Scientist: The target is an RNA polymerase sigma-70 region 2 domain-containing protein from an unclassified Asticcacaulis.

Target sequence: MPAIRLETDIATAKSSGRSVDALDILIARVAAGERPALTAIYHLMAGKMLALLLDVTPDRAAAEGVITATFVAIWRRAEDFQTFPGTASDWLFSILRDEAVTALGSLDALLPAHPRLRH

Starting minibinder: KKKKIWDKIVGKIIAKALKKLKKIRKKLKKKRKKKKKKKGKDDEAQELLEEFNLLYLAIMDVIDEIEELEALLEE

This is the structural model for those sequences.
Amino acid sequence: MPAIRLETDIATAKSSGRSVDALDILIARVAAGERPALTAIYHLMAGKMLALLLDVTPDRAAAEGVITATFVAIWRRAEDFQTFPGTASDWLFSILRDEAVTALGSLDALLPAHPRLRH
Amino acid sequence: KKKKIWDKIVGKIIAKALKKLKKIRKKLKKKRKKKKKKKGKDDEAQELLEEFNLLYLAIMDVIDEIEELEALLEE
């Protein structure tokens, strides 16, 4: 329920004709079956994705599992981006969120995991 | 509904790939101990790059297996 305005803002930005960027092009190429485009998305995004996951879980193996599921889903669902009402980045992170929830439960429920004692 | 069964199959393929990745990481950790105890930021960055490359290869293995299965099930 608090996300209603965020979803509206994303849809408004998309409909206002924001420029197509490199991620938009890469996702379209993934939908066309081009493996090098998926490789490019991985190199651009996997580090950021891993960093975000390690903020919610100290279990690196679990975080890597989420990354794996995310890129499999990107490969299989890239055509869905054409009707997605947000940016390419929004779409990529929406998939990450879905896979994190599936594997780790709610992201909000996992945020209290603090690894500071492990350092 | 059919997506539910597909999700199970994909999940099993992913779990297998991650188990293989874990074994490879153990092998590399053992190799690093034997090679030398080097503690530098350049060495840490190199190890991180290796880990990212290994993860990418596991992802590609999963995608390959899924595509083979899809080809067998294509209508």

Every structure here, and every gain, loss or lack of change in binding, is computed rather than measured.

What does R25E/Y56K do to the binder?

Colleague: The predicted effect is neutral. Binder position 25 swaps a salt bridge with target E64 for a like-charge pairing. K56 loses tyrosine's hydrogen bond to target T39, but still lies against T39 and Y42 and gains hydrogen bonds to Y42 and H43. These changes may offset each other, and the starting design remains the parent.

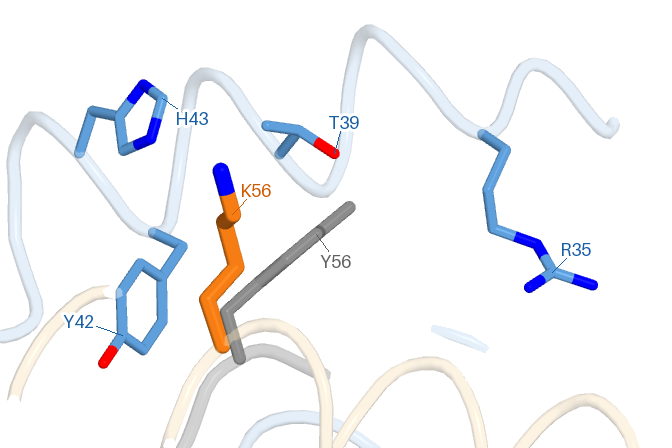
Y56K near target R35, T39, Y42 and H43, with the old side chain gray, the new one orange and target residues blue. Here and below, any dashes link polar atoms that lie close in one sampled model; only those that persist from model to model count as bonds in the text.

Scientist: What about E67D, in the binder's second helix?

Colleague: It is predicted to be tolerated, leaving the parent unchanged. The shorter acid stops packing against target W75, yet keeps the hydrogen bond to it and the salt bridge with target R35. Those polar links may matter more than length.

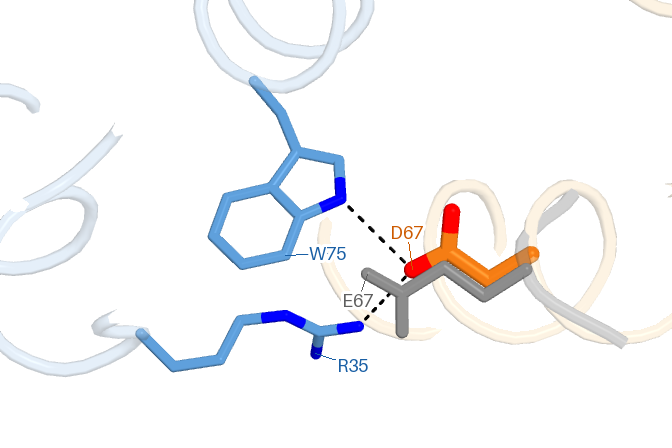
E67D beside target R35 and W75.

Scientist: And V62H, on the same helix?

Colleague: That is predicted to weaken binding severely. The parent's valine rests against target V72, whereas the mutant cannot be placed reliably on the target. A larger, polar ring probably fits poorly against this nonpolar spot.

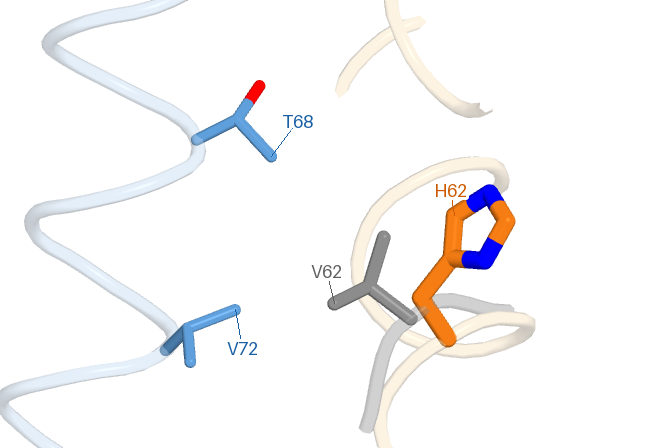
V62H with target T68 and V72.

Scientist: How does K31R fare, in the first helix?

Colleague: It performs like the parent in silico and is not kept. Neither side chain makes lasting contact with the target, and the positive charge is preserved.

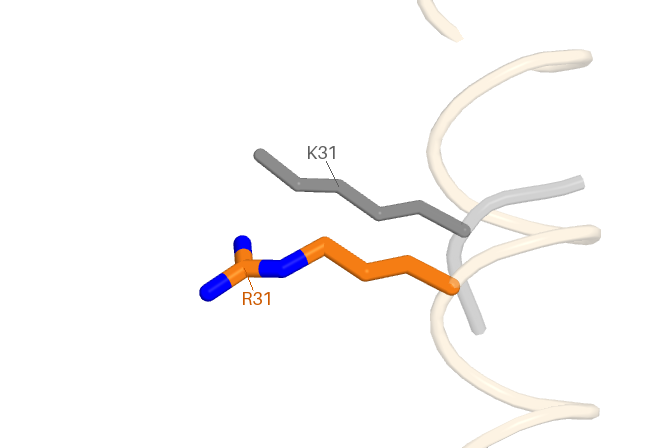
K31R, with no target residue close enough to draw.

Scientist: What happens with E70D?

Colleague: Predicted binding is essentially unchanged, so the parent stays. Aspartate forms the same salt bridge with target R76 as glutamate, perhaps because the flexible arginine can meet either acid.

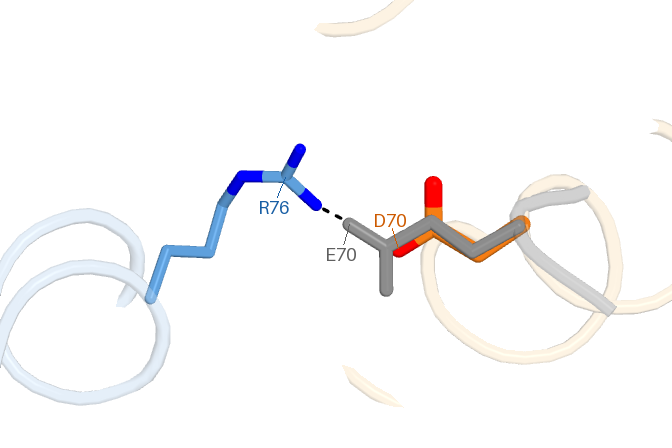
E70D beside target R76.

Scientist: What does L21P do?

Colleague: It is computed to be unfavorable. Binder L21 only grazes target E64, and proline makes no stable contact. So little is lost directly that the likelier cause is proline disturbing the first helix, since it cannot donate a backbone hydrogen bond.

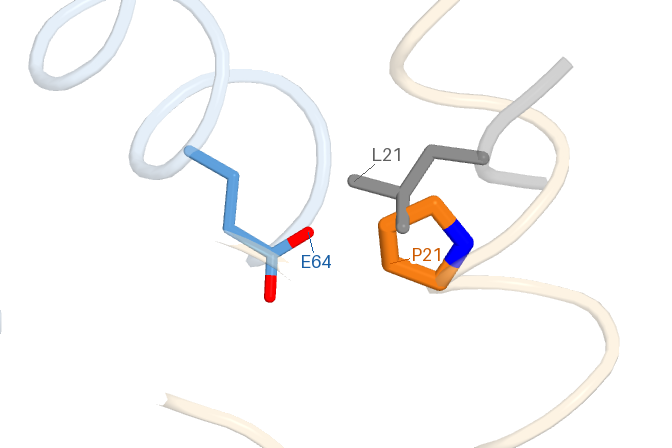
L21P near target E64.

Scientist: And L55E?

Colleague: The predicted effect is strongly negative. Binder L55 packs against target E64 and I67. Glutamate still touches I67 and hydrogen-bonds to target Y42, but leaves E64, while binder F52 loses contact with target L50. The new bond probably cannot repay putting a charge between a nonpolar side chain and another acid.

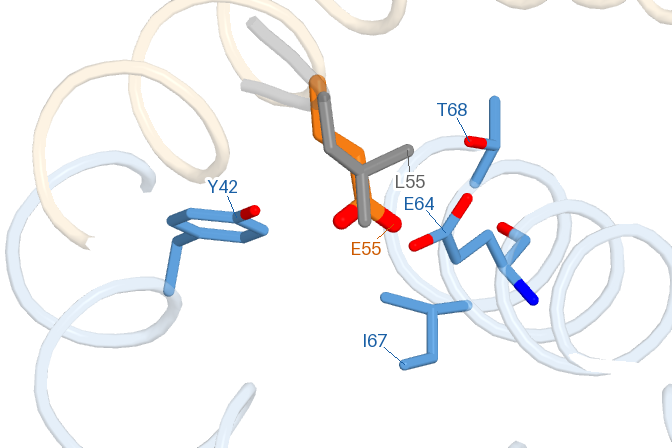
L55E among target Y42, E64, I67 and T68.

Scientist: What comes of I59F?

Colleague: This mutant underperforms in silico. Binder I59 nestles against target Y42, T68 and F71, and phenylalanine keeps these neighbors while also reaching L38. The contacts alone don't explain the decline, though the ring may be too bulky here.

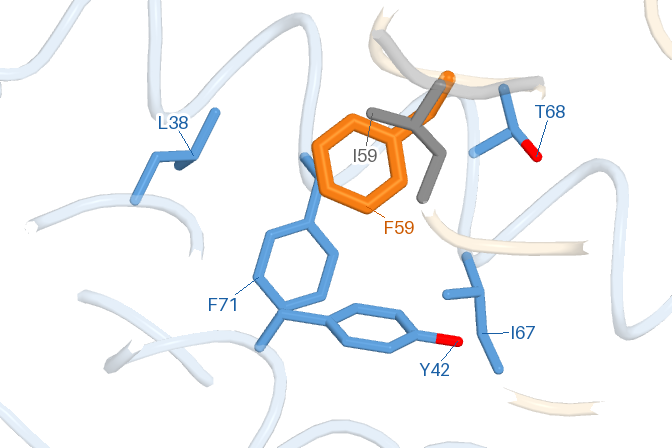
I59F among target L38, Y42, I67, T68 and F71.

Scientist: How about F52L/L55G?

Colleague: Together they are predicted to weaken binding. Binder L52 keeps the backbone hydrogen bond to target Y42 and the packing on A46, but no longer reaches G47 or L50. G55 gives up target E64 and I67 and merely brushes Y42. Both mutations remove nonpolar surface, and glycine may loosen the helix, but their effects cannot be separated.

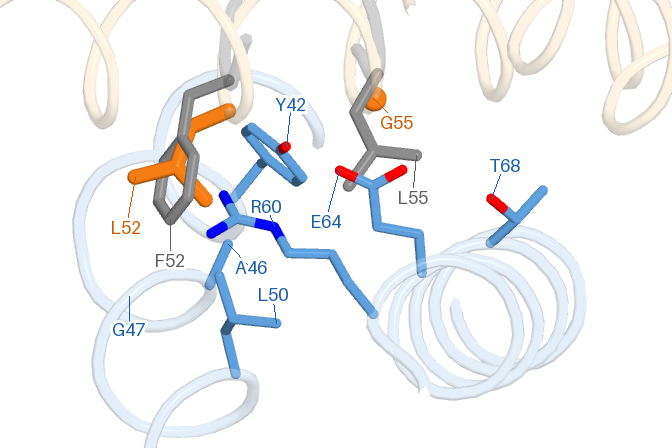
F52L/L55G with target Y42, A46, G47, L50, R60, E64 and T68.

Scientist: What does I63Q give?

Colleague: It is predicted to be very damaging. Binder I63 lies against target W75, and with glutamine no dependable bound arrangement emerges. A polar amide is presumably a poor substitute for a branched hydrocarbon against that ring.

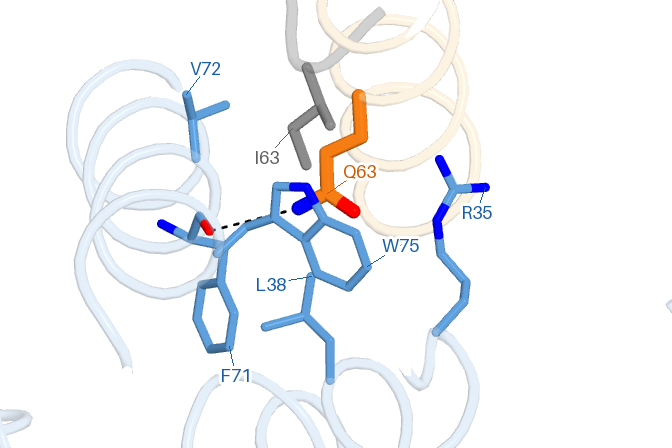
I63Q with target R35, L38, F71, V72 and W75.

Scientist: And L48D/M60I?

Colleague: The pair outperforms the parent in silico and takes its place. Binder L48 only skims target R60, and D48 has no persistent partner. Binder M60 packs against target R35, while I60 lightly touches R35 and L38. Elsewhere, binder Y56 gains packing on target L38, and binder E67 loses its packing on target W75. This doesn't clearly explain the gain, and neither mutation can be credited alone.

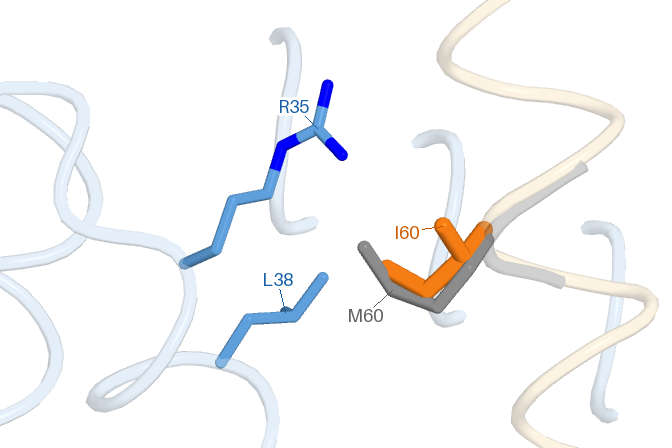
M60I beside target R35 and L38.

Scientist: What does R25Q do on that background?

Colleague: It is predicted to strengthen binding, and this mutant becomes the parent. A neutral hydrogen bond replaces the salt bridge to target E64. Binder F52 also gains contact with target H43, and binder L55 with target Y42, although binder E51 now sits near the like-charged E64. The benefit may come from the second helix seating better, and the salt bridge appears dispensable.

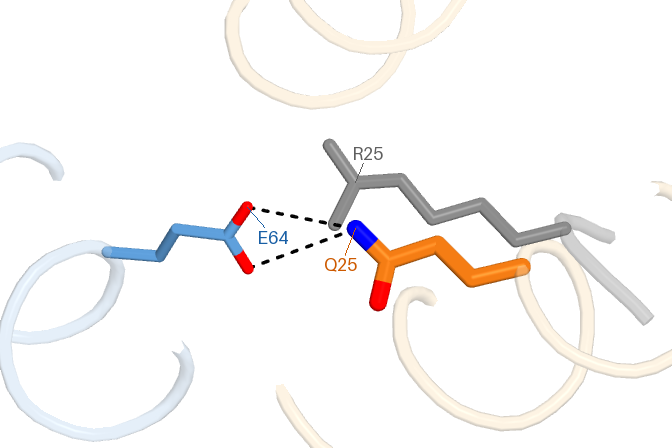
R25Q beside target E64.

Scientist: What about W6M, near the start of the first helix?

Colleague: The predicted effect is positive, so it is carried forward too. In this background, tryptophan and methionine each make only glancing contact with target R76. However, binder D7 now forms a salt bridge with R76, and binder L18 packs against target T68. Removing the bulky ring may let the helix settle closer.

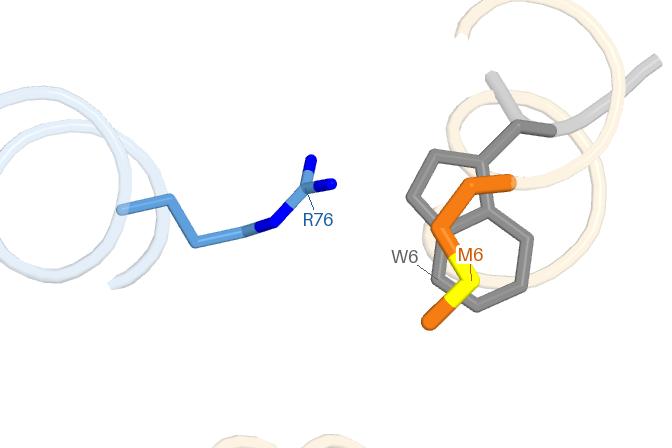
W6M near target R76.

Scientist: How does E67D behave in this parent?

Colleague: It is computed to be neutral and is not adopted. Aspartate preserves the salt bridge with target R35, along with the hydrogen bond and packing to target W75. Either acid seems to serve.

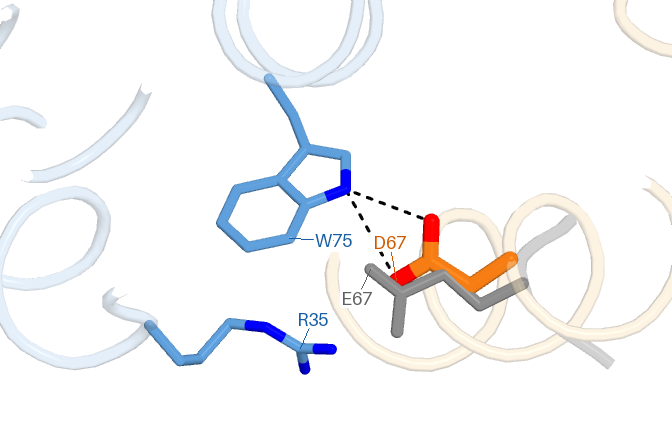
E67D in the updated parent, beside target R35 and W75.

Scientist: And F52Y/I63K?

Colleague: That mutant badly underperforms in silico. In the parent, binder F52 lies against target Y42, H43 and A46, and binder I63 against W75, but the mutant has no trustworthy placement. Given the glutamine result, losing the nonpolar residue at 63 could be enough. Tyrosine's own effect remains unknown.

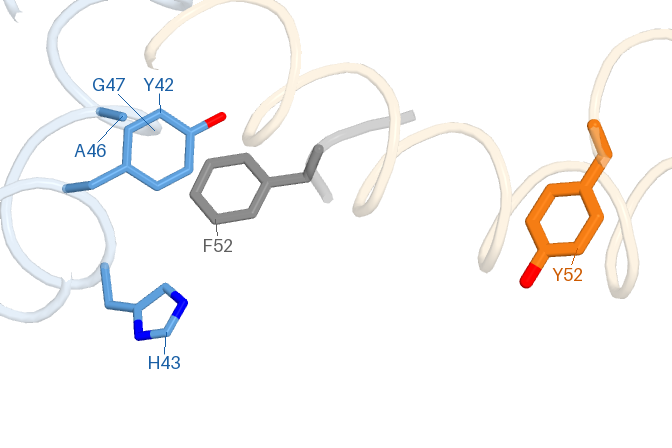
F52Y laid onto the parent's pose, with target Y42, H43, A46 and G47.

Scientist: What does E44K do?

Colleague: It is predicted to be tolerated without benefit, and the parent stands. Neither residue at binder position 44 holds a contact with the target, which probably explains why reversing the charge matters little.

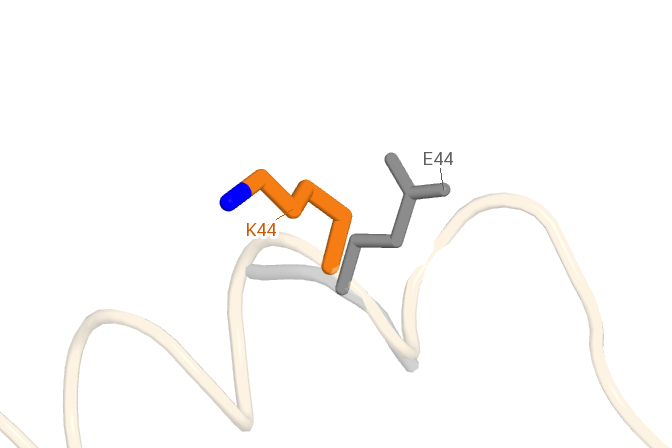
E44K, with no target residue close enough to draw.

Scientist: Which design comes out best overall?

Colleague: The one carrying W6M/R25Q/L48D/M60I. It far outperforms the starting design in silico, and its interface is predicted with confidence.

Final sequence: KKKKIMDKIVGKIIAKALKKLKKIQKKLKKKRKKKKKKKGKDDEAQEDLEEFNLLYLAIIDVIDEIEELEALLEE

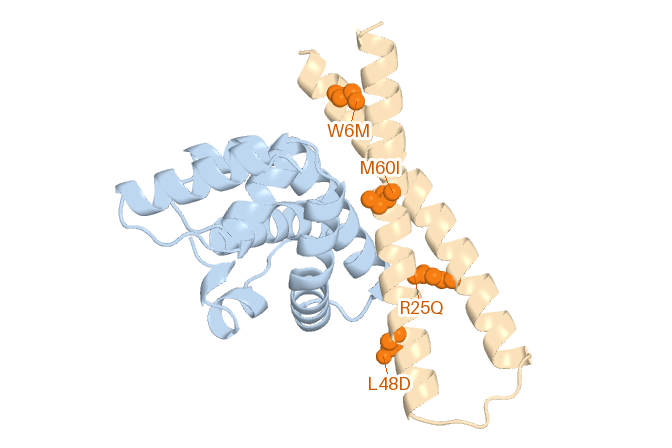
The final complex, with the target pale blue, the binder pale orange and side chains that differ from the start as orange spheres.

Scientist: So what does this target want from a binder?

Colleague: The predictions favor a nonpolar stripe along the binder's second helix: L55 against target E64 and I67, I59 against Y42, T68 and F71, V62 against V72, and I63 against W75. Aliphatic side chains of about these sizes look best. Binder F52 and Y56 extend the stripe around target Y42, though neither is varied alone, and binder I14 and L18 add packing from the first helix.

Around the edge, the favored design has acids at binder positions 64 and 67 facing target R35, with either length acceptable at 67, and D7 facing target R76. Glutamine at binder position 25 is favored over arginine opposite target E64, and methionine over tryptophan at 6. Positions 31 and 44 appear permissive.

The predictions argue against polar or charged residues at binder positions 55, 62 and 63, phenylalanine at 59, shrinking 52 and 55 together, and proline at 21.